Researcher: The target is a DNA-binding Lrp family transcriptional regulator from Phyllobacterium, possibly just one domain. The binder is an antibody Fv.

Target: MKPVFLQLQCAPGKTYEVAKTLFEREIVSELYSTSGEFDLLAKIYIPEDQDIGKFININVLDIAGIARSLTTLTFTAF

Starting design: VH: QVQLVQSGAEVAKPGTSVKLSCKASGYGFYALIIQWVKQRPGQGLEWIGTIYPYNGKTGYAQKFQGKATLTADKSSKTVYMHLSSLASEDSAVYYCARNNLVQPHARGYWGQGTSVTVSS VL: DIVMTQSHLSMSTSLGDPVSITCKASQDISDYVAWYQQKPGQSPRRLIYSNKPSLIGVPDRFTGSGAGTDFTFTISSVQAEDLAVYYCQQFLNNRWTFGGGTKLEIK

A model of the two together, with the target as the first chain:
């Protein structure tokens, strides 16, 4: 499986609910609240046989309270 | 949100076999690890084996090598346990339980258990 | 296979008293230990995972401690609903071994 990082901007007052839903879906290895433009940073492992955009769309982006997302692909782990 | 639903009770004759199922629901099937556990009436918990349903890899307790066979069907999100050469000592409740590869501290869910009775 | 030994098959205690259940591994398993509660007619419930609560809803009175080969599960103040059999379990390399179980009884 390959890691990607996902930053989420949440609707006002919805960050905890979004984080709880992500945790309960058991799809995040690390999940942090963050300062700045985005509210959450998630590390997500995706099977190598799956489309990354489709995986995120199906497994994350249907959660109520997500306003915007930014996906960062990874290549080499040091 | 992840649930494990096991198949119904089985009654079988000695020397025959049975196939039990454990269906997973919810997200994260790709990261599931399914464990099978035996419990005889009034006795403790006994680990049978592990399956990684997404890739089909398995591992068994030495006692259950040749007795139990674990398989998975990704399309139905179902794991199966085949018990061969049934004997009276195979009469037990069999549980499936789950871990998660990517979120190992995740809630440990157990199925409701399947009763197998081997009667002569 | 790693053997997990619970030396007591049963323990009696009074409501409100602390109780500790011990478990010994046949080899070093670091902190790869879990503790389960099973009530009659129910599936086992994991309470403690690597000495931490398994989920948010586990009451604070349940704790686990130890590393290496010697492990302890403690209920700081026993309540009536804590009547159950308690199992230790090792999970090193995703291979499981359970202890024999310790039945907790209330006087």
């Amino acid at each position: 499986m390959k890691p990607v990082f996902l930053q989420l901007q949440c609707a006002p007052g919805k960050t905890y609910e979004v984080a709880k839903t992500l945790f309960e879906r058991e799809i995040v290895s690390e999940l942090y609240s963050t300062s700045g433009e985005f509210d959450l940073l998630a590390k997500i492992y995706i099977p190598e046989d799956q489309d990354i955009g489709k995986f995120i769309n199906i497994n994350v982006l249907d959660i109520a309270g997500i306003a915007r997302s930014l996906t960062t692909l990874t290549f080499t782990a040091f | 949100q992840v649930q494990l639903v096991q198949s119904g009770a089985e009654v079988a004759k000695p020397g025959t076999s049975v196939k039990l199922s454990c269906k997973a629901s919810g997200y994260g099937f790709y990261a599931l690890i399914i464990q099978w556990v035996k419990q005889r009436p009034g006795q403790g918990l006994e680990w049978i084996g592990t399956i990684y349903p997404y890739n089909g890899k398995t591992g068994y307790a030495q006692k259950f090598q040749g007795k139990a066979t674990l398989t998975a069907d990704k399309s139905s999100k179902t794991v199966y346990m085949h018990l061969s050469s049934l004997a009276s000592e195979d009469s037990a409740v069999y549980y499936c339980a789950r871990n998660n590869l990517v979120q190992p501290h995740a809630r440990g869910y157990w199925g409701q258990g399947t009763s197998v009775t081997v009667s002569s | 296979d790693i053997v997990m030994t619970q030396s007591h098959l049963s323990m009696s205690t009074s409501l409100g008293d602390p109780v500790s259940i011990t478990c010994k591994a046949s080899q070093d398993i670091s902190d790869y230990v879990a503790w389960y509660q099973q009530k009659p007619g129910q599936s086992p419930r994991r309470l403690i995972y690597s000495n931490k609560p398994s989920l948010i809803g586990v009451p604070d009175r349940f704790t686990g401690s130890g590393a290496g080969t010697d492990f302890t599960f403690t209920i700081s103040s026993v309540q009536a609903e804590d009547l159950a059999v308690y199992y230790c379990q090792q999970f090193l390399n995703n291979r499981w071994t359970f202890g024999g179980g310790t039945k907790l009884e209330i006087k």

How does it sit?

Modeller: All structures and binding effects here are computed, not measured. Numbering runs sequentially along each chain. The heavy chain holds the target's E26–V28 loop and its surroundings. In CDR-H1, heavy Y27 rests against target R25 and N59, while heavy Y30 covers a hydrophobic patch of target M1, I27, P47 and F55. From CDR-H2, heavy Y54 reaches target P47, D49 and Q50. Heavy R98 and N100 of CDR-H3 engage target E26, and heavy Q103 hydrogen-bonds to nearby target backbone.

Researcher: What does heavy G28S+Y30V do?

Modeller: It underperforms in silico, with no dependable pose. Heavy G28 only grazes target R25–I27, but heavy Y30 covers the hydrophobic patch and bonds to the target's Y45 backbone. Valine probably lacks the reach, and it has no hydroxyl.

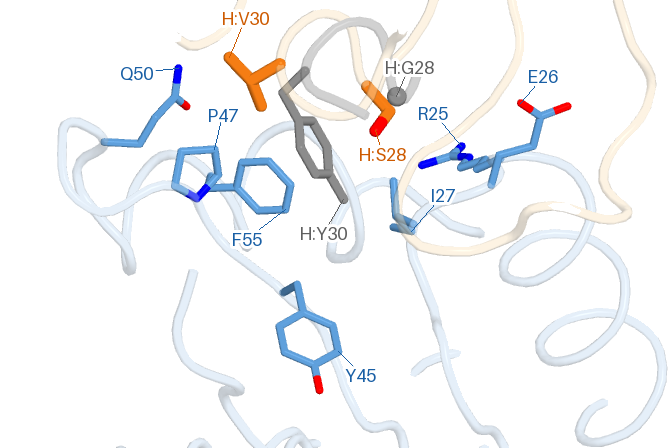
Heavy G28S+Y30V near target E26, I27, P47 and F55, with old side chains gray, new ones orange and target residues blue. Dashes in these pictures mark polar contacts in a single prediction; the description keeps to bonds found in a majority of the models.

Researcher: And heavy P53V+Q103R?

Modeller: A predicted loss, and the placement becomes uncertain. Heavy P53 has no stable contact, whereas heavy Q103 bonds to the backbone of target F23, I27 and V28. An amide both donates and accepts hydrogen bonds; arginine is longer and only donates, which may spoil that fit.

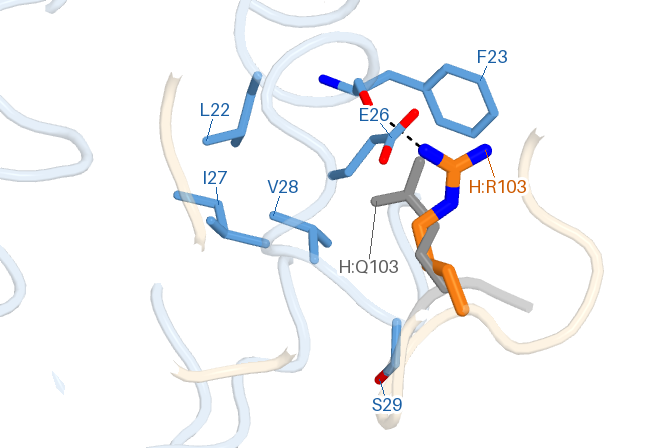
Heavy Q103R beside target F23, I27 and V28.

Researcher: What about heavy G28L+A106L?

Modeller: The modelled interaction gets much weaker. Both original residues are small and lie by target E26. No reliable pose emerges, but the leucines could crowd that glutamate.

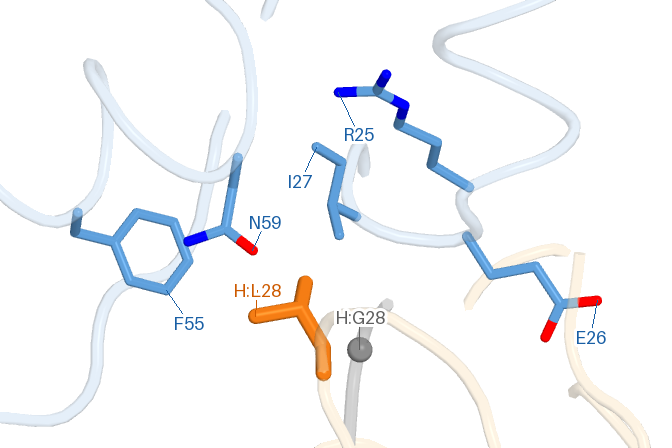
Heavy G28L, laid onto the parent's pose, near target R25, E26 and I27.

Researcher: How does heavy Y27W+G28S fare?

Modeller: It is predicted to be very damaging, leaving the docking unresolved. Heavy Y27 lies against target R25 and N59 and hydrogen-bonds to target D62. Tryptophan may be too broad there, although the serine could share the blame.

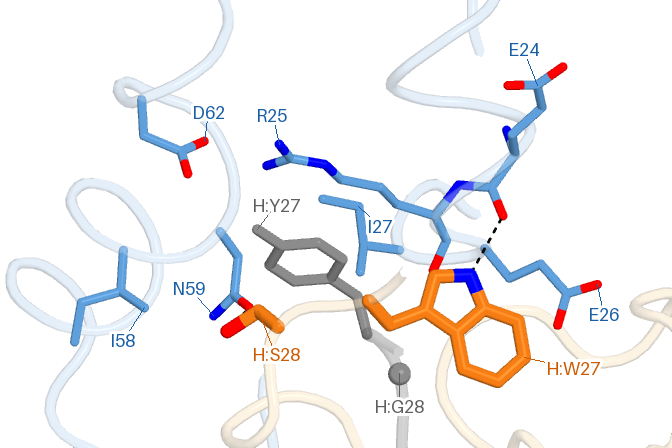
Heavy Y27W+G28S near target R25, E26, N59 and D62.

Researcher: Suppose we take heavy Y27W+Y30K+Q103N?

Modeller: That is expected to hurt badly, and the binder finds no clear position. Besides the bulky tryptophan, lysine brings charge to the hydrophobic patch, and asparagine may fall short of the backbone that glutamine reaches. Their effects cannot be separated.

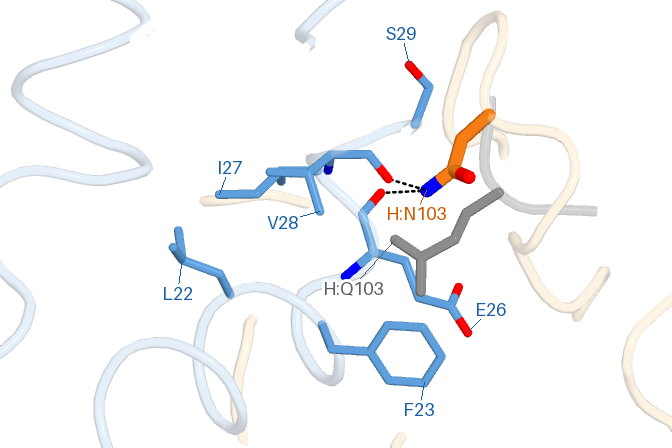
Heavy Q103N beside target F23, I27 and V28.

Researcher: And heavy G28R+Y30D?

Modeller: A large predicted loss, without a trustworthy pose. Aspartate replaces the ring on the hydrophobic patch with a charge that is costly to bury. Arginine may also be cramped or repelled near target R25.

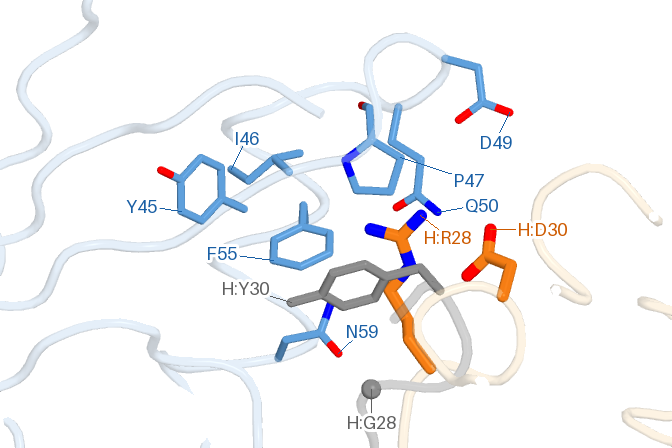
Heavy G28R+Y30D, laid onto the parent's pose, near target Y45, P47, F55 and N59.

Researcher: What happens with heavy Y27L+Y109L?

Modeller: It underperforms heavily in silico, and the pose is unreliable. Heavy Y109 in CDR-H3 only brushes target E26, so I suspect heavy position 27, where leucine offers neither a flat ring nor a hydrogen-bonding group.

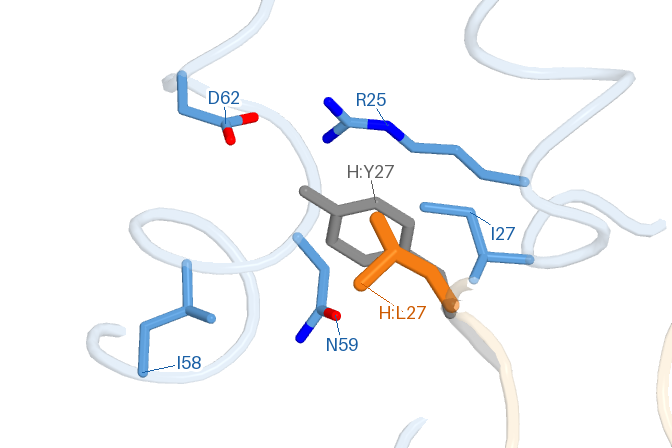
Heavy Y27L near target R25, N59 and D62.

Researcher: How about heavy Y30W+R98Y?

Modeller: The modelled interaction gets weaker, with no settled arrangement. Tyrosine cannot reproduce heavy R98's salt bridge to target E26, and tryptophan may not fit the patch as heavy Y30 does.

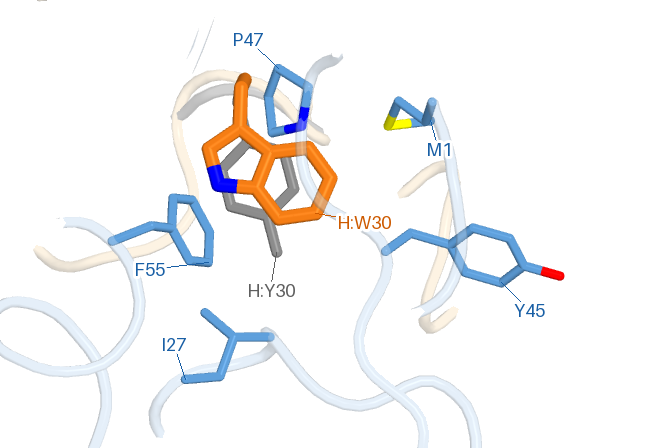
Heavy Y30W near target M1, I27, P47 and F55.

Researcher: And heavy Y30L+N100L?

Modeller: This is expected to hurt, and the geometry is unclear. Heavy Y30 and N100 bond to the backbone of target Y45 and E26, respectively. Leucine side chains are hydrophobic but cannot make such bonds.

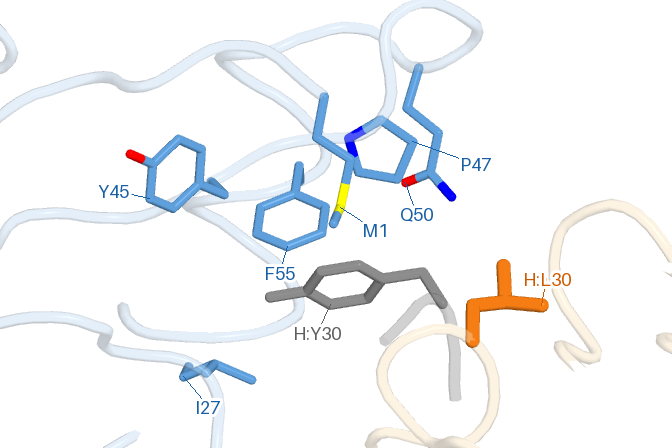
Heavy Y30L, laid onto the parent's pose, near target I27, Y45, P47 and F55.

Researcher: What comes of heavy R98H+Q103R?

Modeller: A steep predicted loss, with no credible docking. Histidine is short and mostly neutral, so it is probably a poor partner for target E26. The new arginine may meanwhile disrupt the glutamine's backbone bonds.

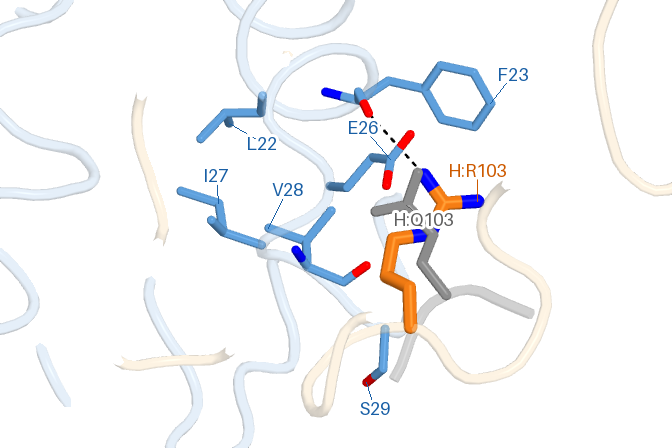
Heavy Q103R among target F23, E26, I27 and V28.

Researcher: And heavy Y30R+R98G?

Modeller: The pair is predicted to be severely damaging, and its placement is doubtful. Glycine removes the charge facing target E26, while arginine puts one on the hydrophobic patch. Either could be responsible.

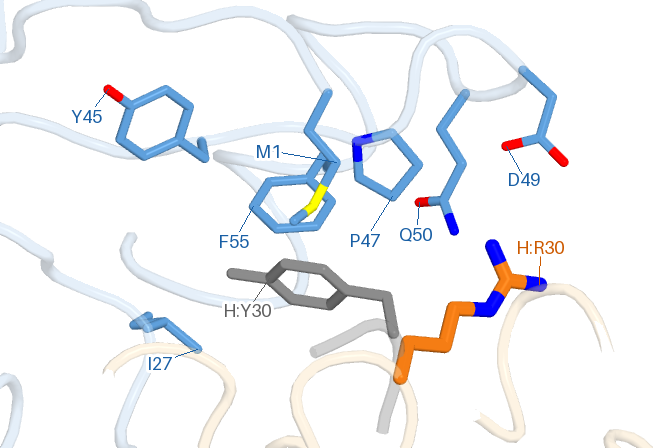
Heavy Y30R, laid onto the parent's pose, near target M1, I27, P47 and F55.

Researcher: What does heavy G28A+L101M do?

Modeller: It outperforms in silico and becomes the parent. Alanine rests against target E26, which glycine only skimmed, so a methyl may be all the bulk that spot takes. In CDR-H3, methionine keeps leucine's contact with target M1, and heavy V102 gains target S29. Heavy Y27 loses its bond to target D62, and heavy Q103 its bond to target I27. Neither change can be credited alone.

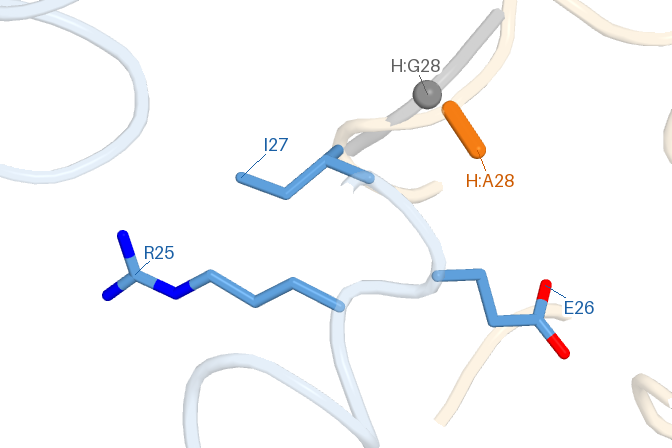
Heavy G28A beside target R25, E26 and I27.

Researcher: On that parent, what about heavy Y27F+N100H?

Modeller: The modelled interaction gets far weaker, with no firm pose. The parent's heavy Y27 now hydrogen-bonds to target R25, and phenylalanine lacks the hydroxyl. Histidine may also miss asparagine's bond to the target's E26 backbone.

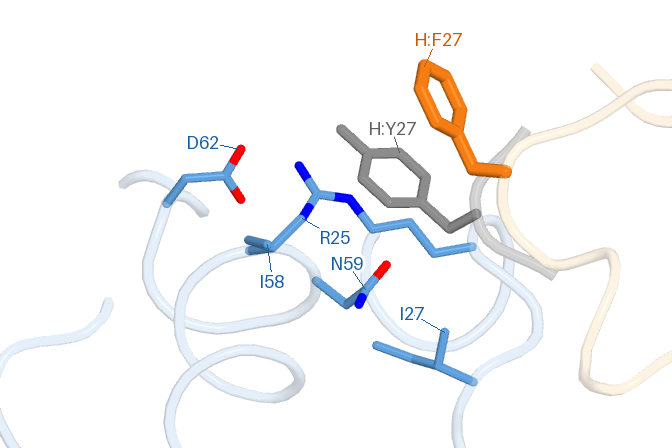
Heavy Y27F near target R25, N59 and D62.

Researcher: And heavy R98K + light S54D?

Modeller: A predicted gain, so both carry forward. Lysine preserves the salt bridge to target E26, while light position 54 in CDR-L2 has no lasting contact before or after. Heavy framework residues Q1 and V2 now meet target E24 and E26. Heavy Y54 gives up target D49 and Q50 and gains target M1. The binder may be settling differently, but the contacts don't reveal which change helps.

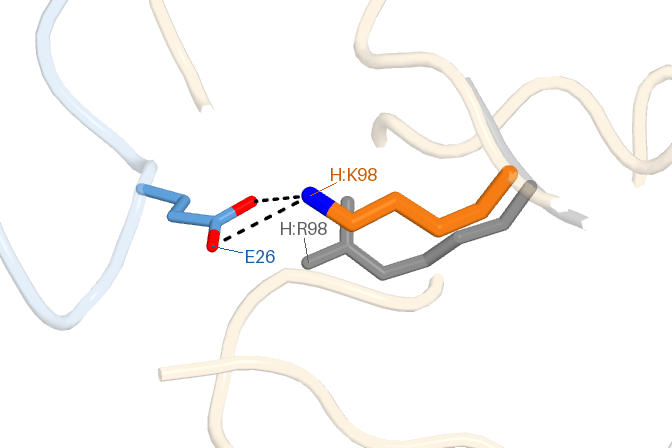
Heavy R98K beside target E26.

Researcher: How does heavy A31W+V102L+H105V fare?

Modeller: It is expected to hurt considerably, and no convincing pose forms. Heavy V102 nestles against target M1, I27 and Y45, where leucine may be too large. Heavy A31 and H105 have no regular contacts, though replacing them could distort their loops.

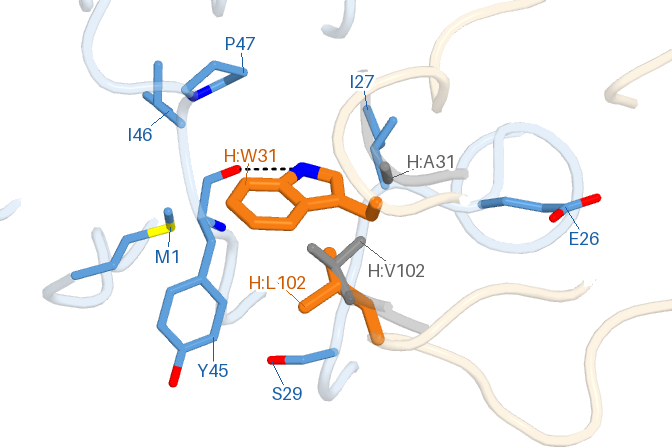
Heavy A31W+V102L near target M1, I27 and Y45.

Researcher: What about heavy Y27H+P53T + light V33L?

Modeller: This is predicted to be advantageous and is the new parent. Histidine stays against target R25 and N59, hydrogen-bonding to N59 where tyrosine bonded to R25. A compact polar ring seems to suit these polar neighbours. Heavy position 53 and light position 33, in CDR-L1, make no consistent contact either way, but could contribute indirectly.

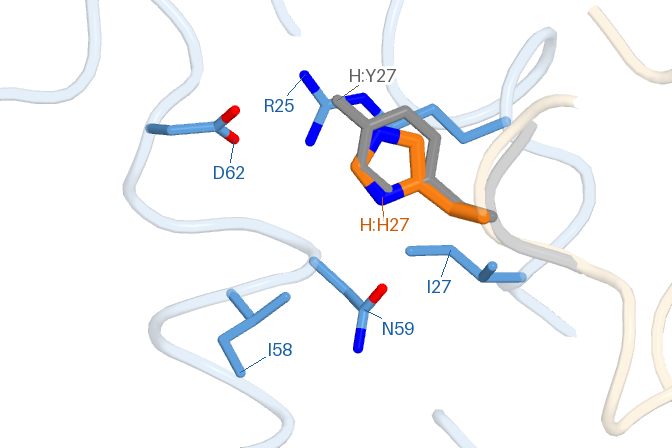
Heavy Y27H near target R25 and N59.

Researcher: And heavy Y30W+V102I?

Modeller: It underperforms by a wide margin in silico. Tryptophan keeps target M1, P47 and F55 but trades target I27 for Y45. Isoleucine keeps target I27 and Y45 but loses target M1, as does heavy M101. The extra bulk may be pushing CDR-H3 off that methionine.

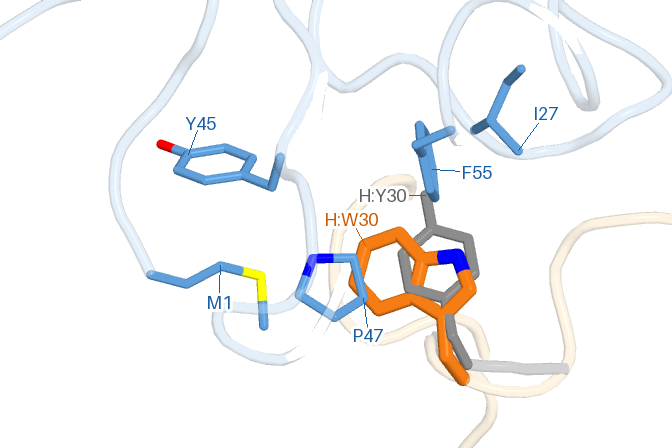
Heavy Y30W near target M1, I27, Y45, P47 and F55.

Researcher: What does heavy A28R+Y54F+K98H do?

Modeller: A major predicted loss, with the pose undetermined. Histidine probably forfeits the salt bridge to target E26, and arginine may crowd alanine's place beside it. Phenylalanine keeps the ring that meets target M1 and P47, so it looks the milder change.

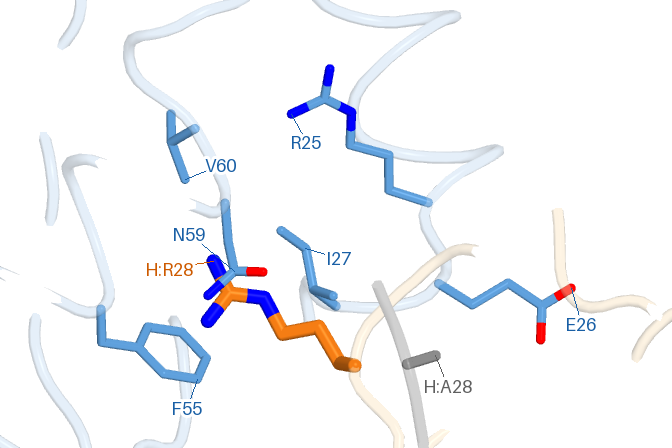
Heavy A28R, laid onto the parent's pose, near target R25, E26 and N59.

Researcher: Which design comes out best overall?

Modeller: The one with heavy Y27H+G28A+P53T+R98K+L101M and light V33L+S54D. It far outperforms the start in silico, with a confidently predicted interface.

Final design: VH: QVQLVQSGAEVAKPGTSVKLSCKASGHAFYALIIQWVKQRPGQGLEWIGTIYTYNGKTGYAQKFQGKATLTADKSSKTVYMHLSSLASEDSAVYYCAKNNMVQPHARGYWGQGTSVTVSS VL: DIVMTQSHLSMSTSLGDPVSITCKASQDISDYLAWYQQKPGQSPRRLIYSNKPDLIGVPDRFTGSGAGTDFTFTISSVQAEDLAVYYCQQFLNNRWTFGGGTKLEIK

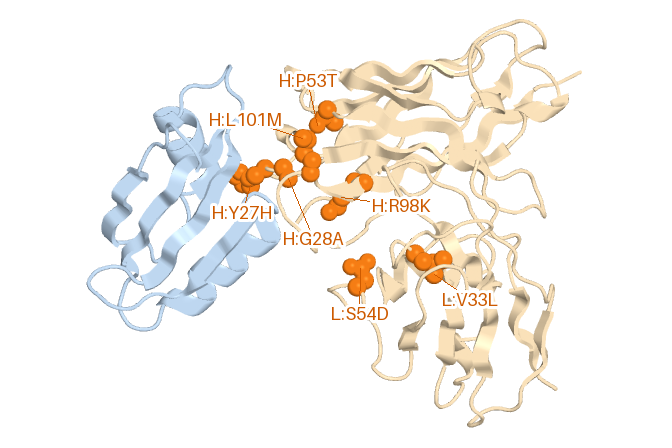
The final complex, with the target pale blue, the binder pale orange and side chains that differ from the start as orange spheres.

Researcher: So what does this target want from a binder?

Modeller: The predictions favor a heavy chain closely fitted around target E26: a positive charge at heavy 98, alanines at heavy 28 and 106, and the amides of heavy N100 and Q103 bonding to target backbone. Target R25 and N59 suit a ring that can hydrogen-bond at heavy 27, histidine or tyrosine. The hydrophobic surface around target M1 and I27 suits heavy Y30 and V102, with heavy M101 and Y54 alongside. The light chain adds little direct contact, with light L55 against target F23.

Every variant combines changes, so individual preferences are inferences. Still, the predictions argue against replacing heavy Y30 or Q103, losing the charge at heavy 98, putting tryptophan or a nonpolar side chain at heavy 27, or going beyond alanine at heavy 28 or valine at heavy 102.